Side-chain swaps in a nanobody against excinuclease ABC subunit C

The target sequence came from excinuclease ABC subunit C of a Verrucomicrobiota bacterium: MRYNCRRAEYCYVYVLRSQADHPFYVGLTRDLPTRLQAHNDGRANSTKKRRPFELVYWEGCRNKSDAAQRERYLKTAWGKRYIKNRLRCYLTG

The starting binder was a nanobody: QVQLVESGGGLVQAEGSLRLSCLVSGDSIYGYPVGWYRQAPGKQREFVARILLPPFINYADSVRGRFTISKDNSKKTLYLQMGSLQPEDTAVYYCRLSSRGSYWGQGTQVTVSS

This is the structural model for those sequences.
């Protein structure tokens, strides 16, 4: 029996919208379902008072450094303006 | 009020198959993690499978390749297709929604006989 090595890992830069207060939260993970569940279960101090969160945008990168640079950008005011414009129809709909 | 109702459990022979369903009412399952857990007698509840979106699915190692999680957003229903069942899969299976908090169903019994 042969187990292939771990599947190729993407790093995900993700954007959540708080259903409590509506600002974006930007994060980075290799395991998006587990990470979102942790946020909504109140297991992340930075977000537990703003629950629940809905996933509204994500990007996948094969390289961790590329994903980290993108996460840093999306956390800035410029990056959040980019996301707001990117999701205009969702946010106004 | 959010409610989760499991169905589809039963008695099945080893190597058999079952499909579990979980009907979710009172909330959307879109954009939130939903999944299955199970609890065998005398053991702690353990993770089985979780889906957020089709490319974002987790399985426990013990069920990978034998179980398939899916959902139908229009029917607000989560599914677990269980194949190649073994006696070790005997447990009460629970669905879980992770939105404003953890919501659990009442559970459905799956019993796999030799």
């Amino acid at each position: 029996m042969r187990y292939n090595c771990r599947r190729a890992e993407y790093c995900y830069v993700y954007v959540l919208r708080s259903q409590a207060d509506h600002p974006f939260y930007v994060g980075l993970t290799r395991d998006l379902p587990t990470r979102l569940q942790a946020h909504n279960d109140g297991r992340a101090n930075s977000t537990k008072k703003r629950r629940p969160f809905e996933l509204v945008y994500w990007e996948g990168c094969r390289n961790k450094s590329d994903a980290a640079q993108r996460e840093r950008y999306l956390k800035t005011a410029w990056g959040k303006r980019y996301i707001k414009n990117r999701l205009r129809c969702y946010l106004t709909g | 009020q959010v409610q989760l109702v499991e169905s589809g459990g039963g008695l099945v022979q080893a190597e058999g198959s079952l499909r579990l369903s979980c009907l979710v009412s009172g909330d959307s399952i879109y954009g939130y993690p939903v999944g299955w857990y199970r609890q065998a007698p005398g053991k702690q509840r353990e993770f089985v499978a979780r889906i957020l979106l089709p490319p974002f699915i987790n399985y426990a190692d013990s069920v990978r390749g034998r179980f398939t999680i899916s959902k139908d957003n229009s029917k607000k229903t989560l599914y677990l297709q269980m194949g190649s069942l073994q006696p070790e899969d005997t447990a009460v299976y629970y669905c879980r929604l992770s939105s404003r908090g953890s919501y659990w169903g009442q559970g459905t019994q799956v019993t796999v006989s030799s």

The site centred on a helical stretch of the target, with nonpolar Leu32, Pro33 and Leu36 and polar Thr34, Gln37, Asn40 and Asp41. Strand residues Tyr12, Leu55 and Trp58 extended the nonpolar surface, while Gln19, Arg51 and Pro52 lay in loops. Both chains are numbered sequentially, without an antibody numbering scheme.

All structures and changes in binding were computed, and none was measured in the laboratory. Each variant was made from the baseline, meaning the best design so far, and every swap was in the binder.

The first variant, Phe56Glu, replaced a CDR2 ring that rested against target Tyr12, Leu32, Pro33 and Trp58. The swap was predicted to weaken binding greatly, and no reliable placement on the target emerged. A carboxylate is costly to remove from water, and this nonpolar patch probably offered little in return for burying one.

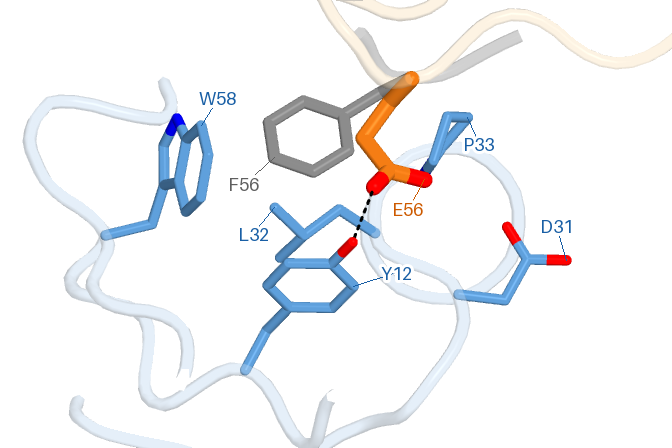
Phe56Glu is shown with the old side chain in gray, the new one in orange, and target Tyr12, Asp31, Leu32, Pro33 and Trp58 in blue. Dashes in these pictures mark polar contacts in a single prediction; the text follows the consensus of the predictions, so the two can differ.

Gly31Ser+Tyr32Ser+Arg100Ser changed CDR1 and CDR3. Gly31 had only grazed the target, Tyr32 lay against target Glu54, and Arg100 against target Pro52. Next to the baseline, this variant was predicted to bind about equally well, and it was not kept. Ser32 made no lasting contact, Ser100 still met target Pro52, and binder Ser98 gained a hydrogen bond to target Asp41. Neither large side chain seemed essential.

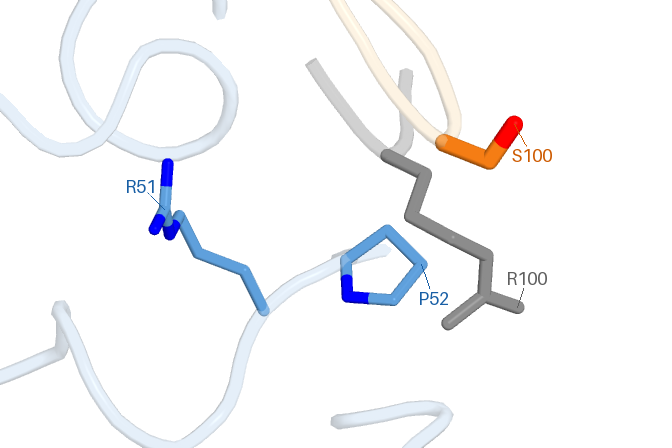
Arg100Ser is shown beside target Arg51 and Pro52.

Pro33His+Arg50Phe+Asn58Leu altered residues facing the helix. Binder Pro33 had touched target Leu36 and Gln37, Arg50 had hydrogen-bonded to target Thr34 and Gln37, and Asn58 to target Asp31 and Thr34. The prediction classed the combination as strongly affinity-reducing, with no dependable bound arrangement. Phenylalanine and leucine cannot supply those hydrogen bonds, a plausible cause, although the histidine may also have contributed.

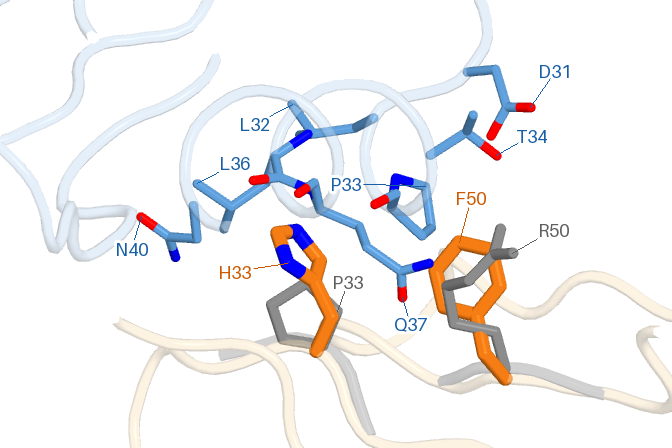
Pro33His and Arg50Phe are overlaid on the earlier design's pose near target Pro33, Thr34, Leu36 and Gln37.

Gly31Ser+Leu52Phe+Phe56Leu+Ser99Asn exchanged ring and branched side chains in CDR2 and altered two marginal contacts. Leu52 had nestled against target Leu32, Pro33, Leu36 and Leu55, sharing the nonpolar patch with Phe56. Binding was expected to fall sharply, and the complex could not be modelled with confidence. The CDR2 pair remained hydrophobic, so shape may have mattered as well as greasiness.

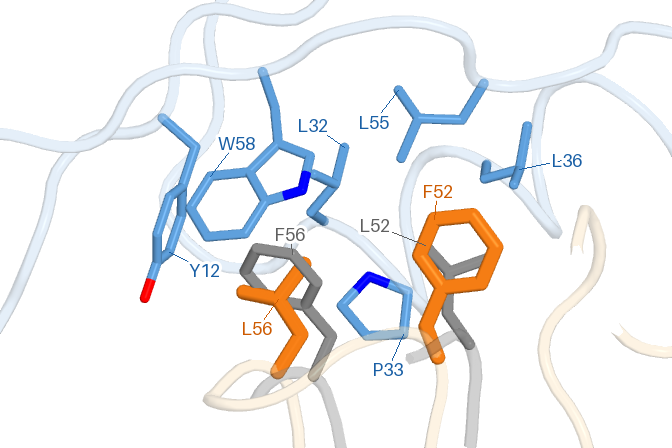
Phe56Leu and Leu52Phe appear with target Tyr12, Leu32, Pro33, Leu36, Leu55 and Trp58.

Pro33Ala+Leu52Lys+Gly101Thr changed two residues that leaned on target Leu36 and a glycine that brushed target Asn40 and Asp41. Compared with the baseline, the variant had far worse predicted binding and no trustworthy pose. A lysine charge among the target's leucines was a likely liability, though it was not tested alone.

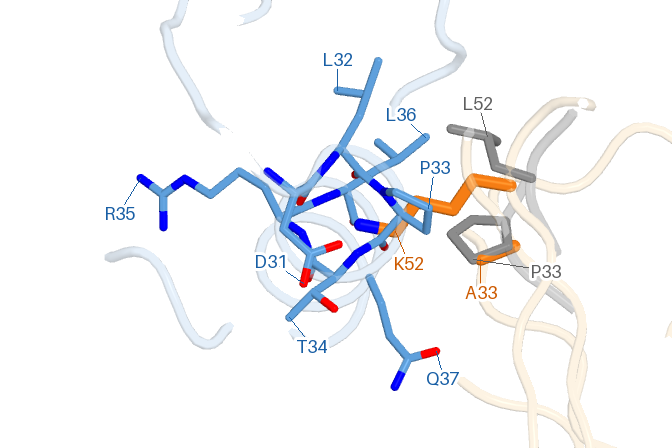
Leu52Lys and Pro33Ala are overlaid on the earlier design's pose near target Leu32, Pro33, Leu36 and Gln37.

Ser98Arg replaced a CDR3 serine that hydrogen-bonded to target Gln37 and made a backbone hydrogen bond with target Asn40. The swap was computed to be strongly affinity-reducing, and the binder's position became uncertain. The serine sat close to the helix, where there was probably too little room for arginine.

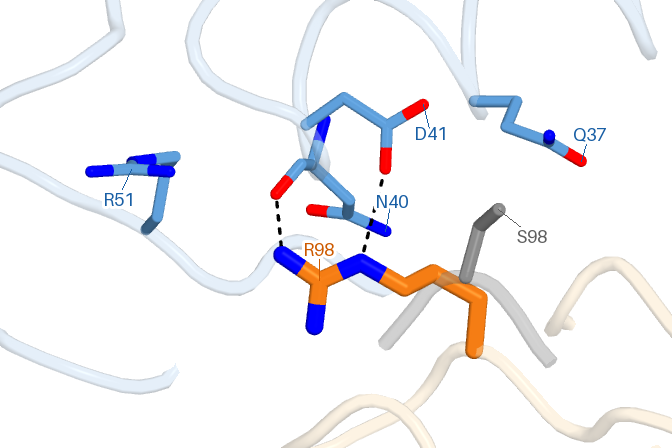
Ser98Arg is shown among target Gln37, Asn40, Asp41 and Arg51.

Pro33Ser+Leu53Phe+Phe56Gln+Ser99Leu replaced the proline on the helix and the ring on the nonpolar patch. It also enlarged Leu53, which skimmed target Leu55 and Trp58, and Ser99, which skimmed target Asn40 and Pro52. These swaps were predicted to weaken binding severely, leaving no convincing complex. Added hydrophobic bulk at the edges apparently could not make up for changes at the centre.

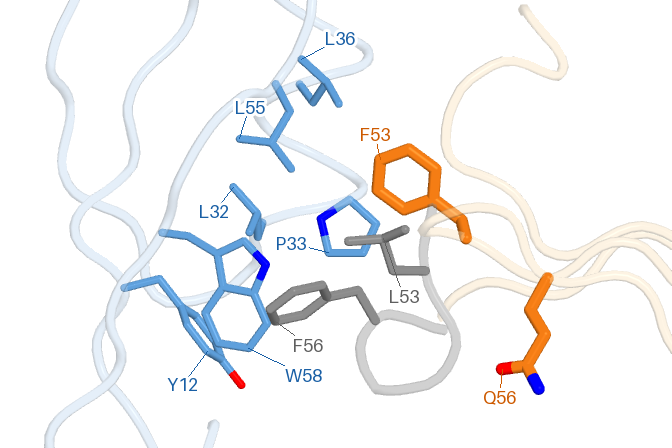
Leu53Phe and Phe56Gln appear near target Tyr12, Leu32, Leu55 and Trp58.

Leu52Met+Phe56Asn+Ser98Tyr+Arg100Lys changed both main contacts with the nonpolar patch, along with the residues on target Gln37 and Pro52. Against the baseline, the variant was expected to bind far worse, and its contacts could not be assigned reliably. Losing the ring at binder position 56 and crowding position 98 were both plausible causes, given the earlier single swaps.

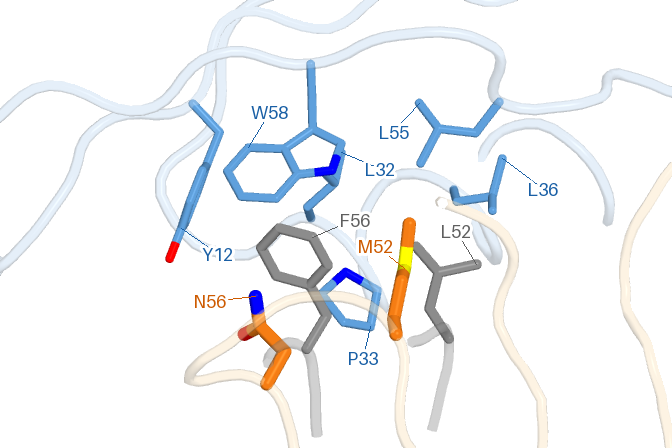
Leu52Met and Phe56Asn appear with target Tyr12, Leu32, Pro33, Leu36, Leu55 and Trp58.

Tyr30Phe+Tyr32Lys+Phe56His was also made from the starting design. Tyr30 had no stable contact, Tyr32 touched target Glu54, and Phe56 covered the patch around target Trp58. The prediction marked this set as strongly affinity-enhancing, and it became the baseline. Lys32 kept the contact with target Glu54 and added a hydrogen bond to target Gln19, while Phe30 only grazed the surface. His56 retained the neighbours of phenylalanine, suggesting that a flat ring served even when more polar. Elsewhere, binder Ser98 gained a hydrogen bond to target Asp41, and binder Gly101 paired backbone to backbone with target Asn40. The added bonds may explain the gain, but no single swap could be credited.

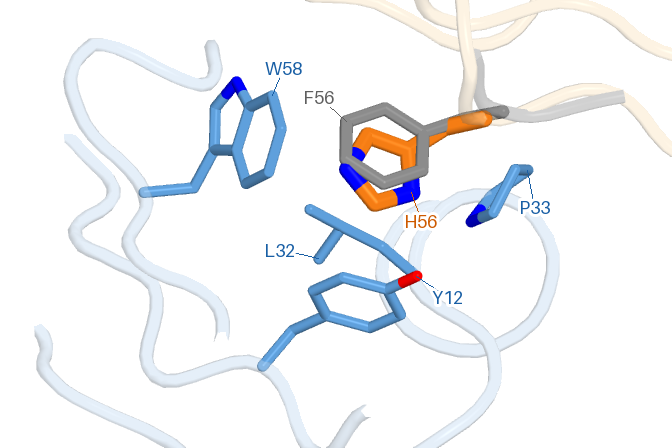
Phe56His is shown against target Tyr12, Leu32, Pro33 and Trp58.

Gly31Ala+Pro54Arg+Ser98Ala+Ser102Phe came next. In the new baseline, Gly31 shared a backbone hydrogen bond with target Leu55, both serines bonded to target Asp41, and Pro54 had no persistent partner. The swaps were predicted to weaken binding greatly, and no credible pose remained. Removing the hydroxyls that served the aspartate was one likely cost, and alanine may also have disturbed the CDR1 backbone.

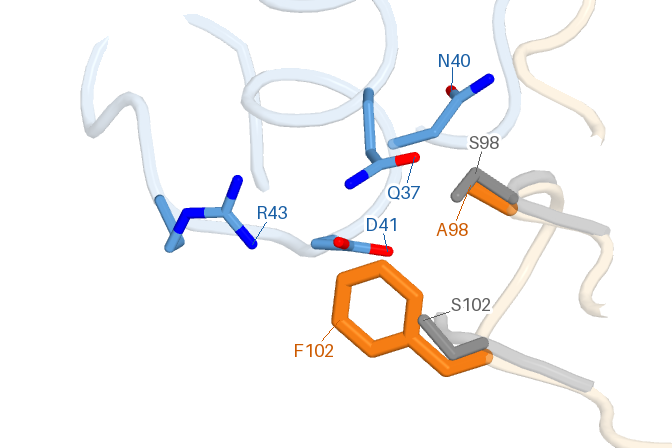
Ser98Ala and Ser102Phe are overlaid on the earlier design's pose near target Gln37, Asn40, Asp41 and Arg43.

Leu52Phe, this time alone, replaced the leucine lying among target Leu32, Pro33, Leu36 and Leu55. Next to the baseline, the variant was modelled as binding far worse and could not be placed reliably. Since both residues are hydrophobic, the larger, rigid ring probably did not fit the space.

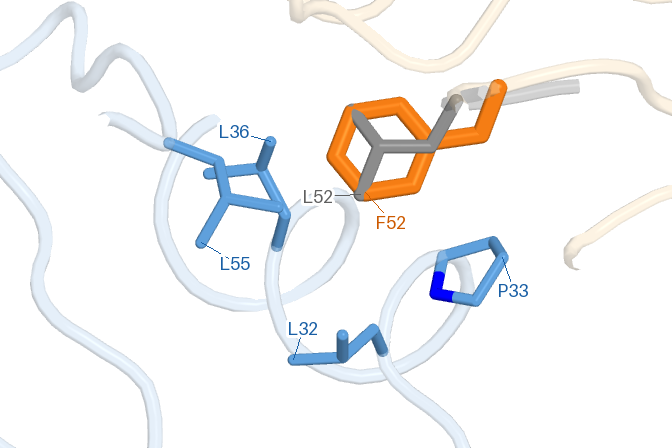
Leu52Phe is shown with target Leu32, Pro33, Leu36 and Leu55.

Pro33Val replaced the CDR1 proline that rested on target Leu36 and Gln37. It was computed to be affinity-enhancing and was carried forward. Val33 kept those contacts and also reached target Pro33, although hydrogen bonds from binder Asn58 to target Asp31 and from binder Ser98 to target Asn40 were lost. A compact, branched side chain seemingly covered the helix well enough to outweigh those losses.

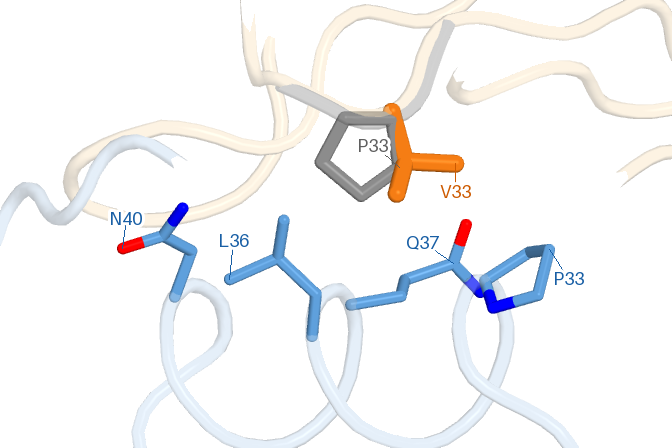
Pro33Val is shown beside target Pro33, Leu36, Gln37 and Asn40.

Lys32Leu replaced the lysine that hydrogen-bonded to target Gln19. Binding was expected to weaken greatly, and no well-defined complex was obtained. Leucine has no amine for that bond and no charge to complement nearby target Glu54. Serine had been tolerated here in an earlier background, so a nonpolar group in polar surroundings may have been part of the penalty.

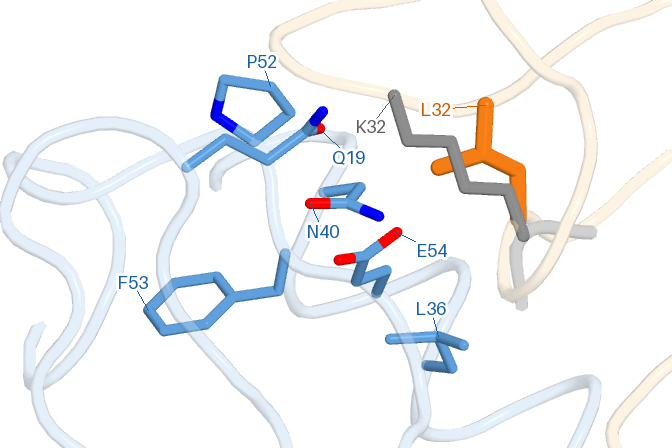
Lys32Leu is overlaid on the earlier design's pose near target Gln19, Pro52, Phe53 and Glu54.

Arg50Lys+Leu52Ile+Leu53Thr+Arg100Leu changed CDR2 and CDR3. By then Arg50 touched target Pro33 and bonded to Thr34, Leu52 occupied the nonpolar patch with Leu53 at its edge, and Arg100 lay on target Pro52 near the like charge of target Arg51. Relative to the baseline, this variant was predicted to bind better, and all its swaps were kept. Lys50 bonded to both Thr34 and Gln37 of the target, Ile52 preserved the leucine's contacts, Thr53 brushed target Trp58, and Leu100 lay against target Arg51. Better hydrogen bonding and relief of charge repulsion were reasonable explanations, but their effects were not separated.

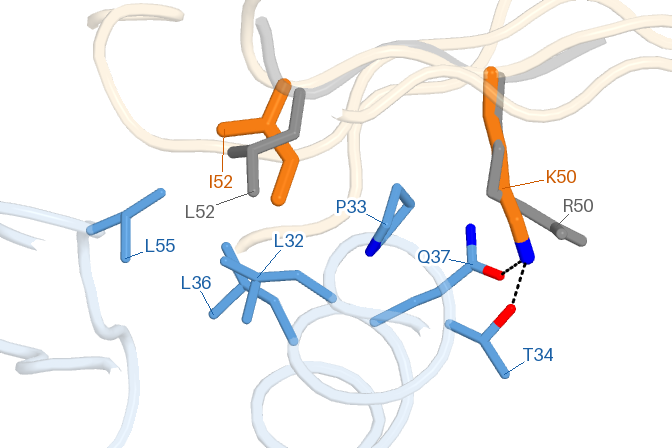
Leu52Ile and Arg50Lys appear with target Leu32, Pro33, Thr34, Leu36, Gln37 and Leu55.

Leu100Glu put an acid in place of the leucine resting on target Arg51. The prediction classed it as strongly affinity-reducing. Glu100 formed no salt bridge and only grazed target Asn40, Arg51 and Pro52. Farther away, binder Lys32 lost its bond to target Gln19, and binder Asn58 lost its hold on target Pro33 and Thr34. Glutamate may have favored water over packing, although the local contacts did not explain the distant losses.

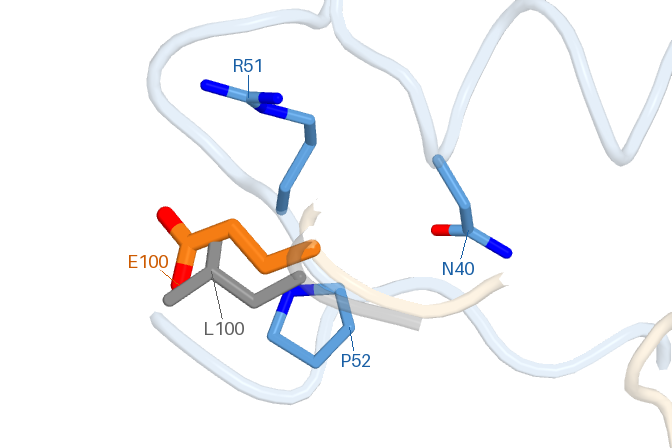
Leu100Glu is shown near target Asn40, Arg51 and Pro52.

Ile52Leu+His56Phe+Gly101Asn+Ser102Ala restored the original residues on the nonpolar patch. It also replaced Gly101, whose backbone bonded to target Asn40, and Ser102, which bonded to target Asp41. The set was predicted to weaken binding and was not kept. Leu52 and Phe56 touched the same target residues as their predecessors, but both CDR3 bonds disappeared, as did the packing of binder Asn58 against target Pro33. Binder Ser98 regained its backbone bond with target Asn40, and Leu100 reached target Pro52. The lost bonds were a likely cause, though a poorer CDR2 fit could not be excluded.

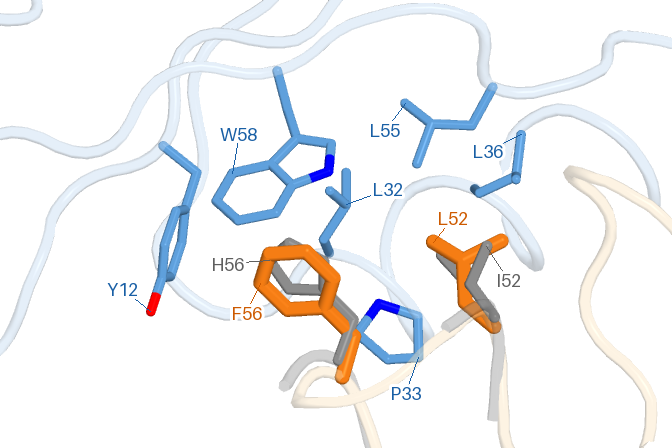
His56Phe and Ile52Leu appear with target Tyr12, Leu32, Pro33, Leu36, Leu55 and Trp58.

The best design overall carried Tyr30Phe+Tyr32Lys+Pro33Val+Arg50Lys+Leu52Ile+Leu53Thr+Phe56His+Arg100Leu. It had a confidently modelled interface and was predicted to bind far better than the start. Its sequence was: QVQLVESGGGLVQAEGSLRLSCLVSGDSIFGKVVGWYRQAPGKQREFVAKIITPPHINYADSVRGRFTISKDNSKKTLYLQMGSLQPEDTAVYYCRLSSLGSYWGQGTQVTVSS

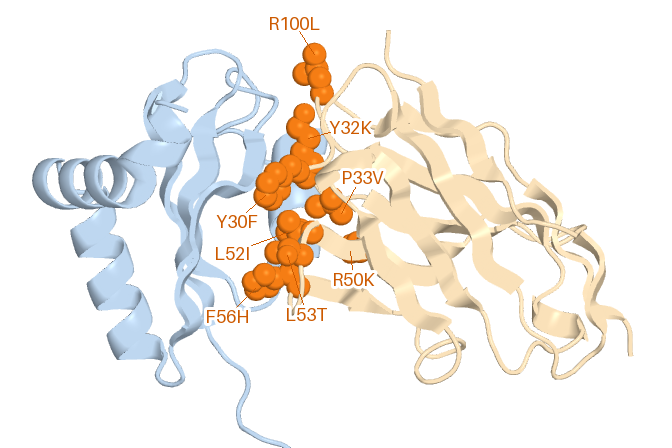
The whole final complex is shown with the target in pale blue, the binder in pale orange, and side chains that differ from the start as orange spheres.

For the target's nonpolar surface, the predictions favored closely fitted binder side chains: valine at position 33, isoleucine or leucine at 52, and a flat ring at 56, histidine in the best design. Around this core they favored hydrogen-bonding partners, with binder Lys32 for target Gln19, Lys50 for target Thr34 and Gln37, Asn58 for target Thr34, and Ser98 and Ser102 for target Asp41. Binder Gly31 and Gly101 supplied backbone bonds to target Leu55 and Asn40, and uncharged Leu100 lay along target Arg51.

The clearest things to avoid came from single swaps in the binder: an acid at 56 or 100, phenylalanine at 52, arginine at 98, and leucine in place of Lys32. Preferences drawn only from combined swaps were less certain. Overall, the predictions favored a snug core without excess bulk or buried charge, surrounded by polar groups that reached a partner on the target.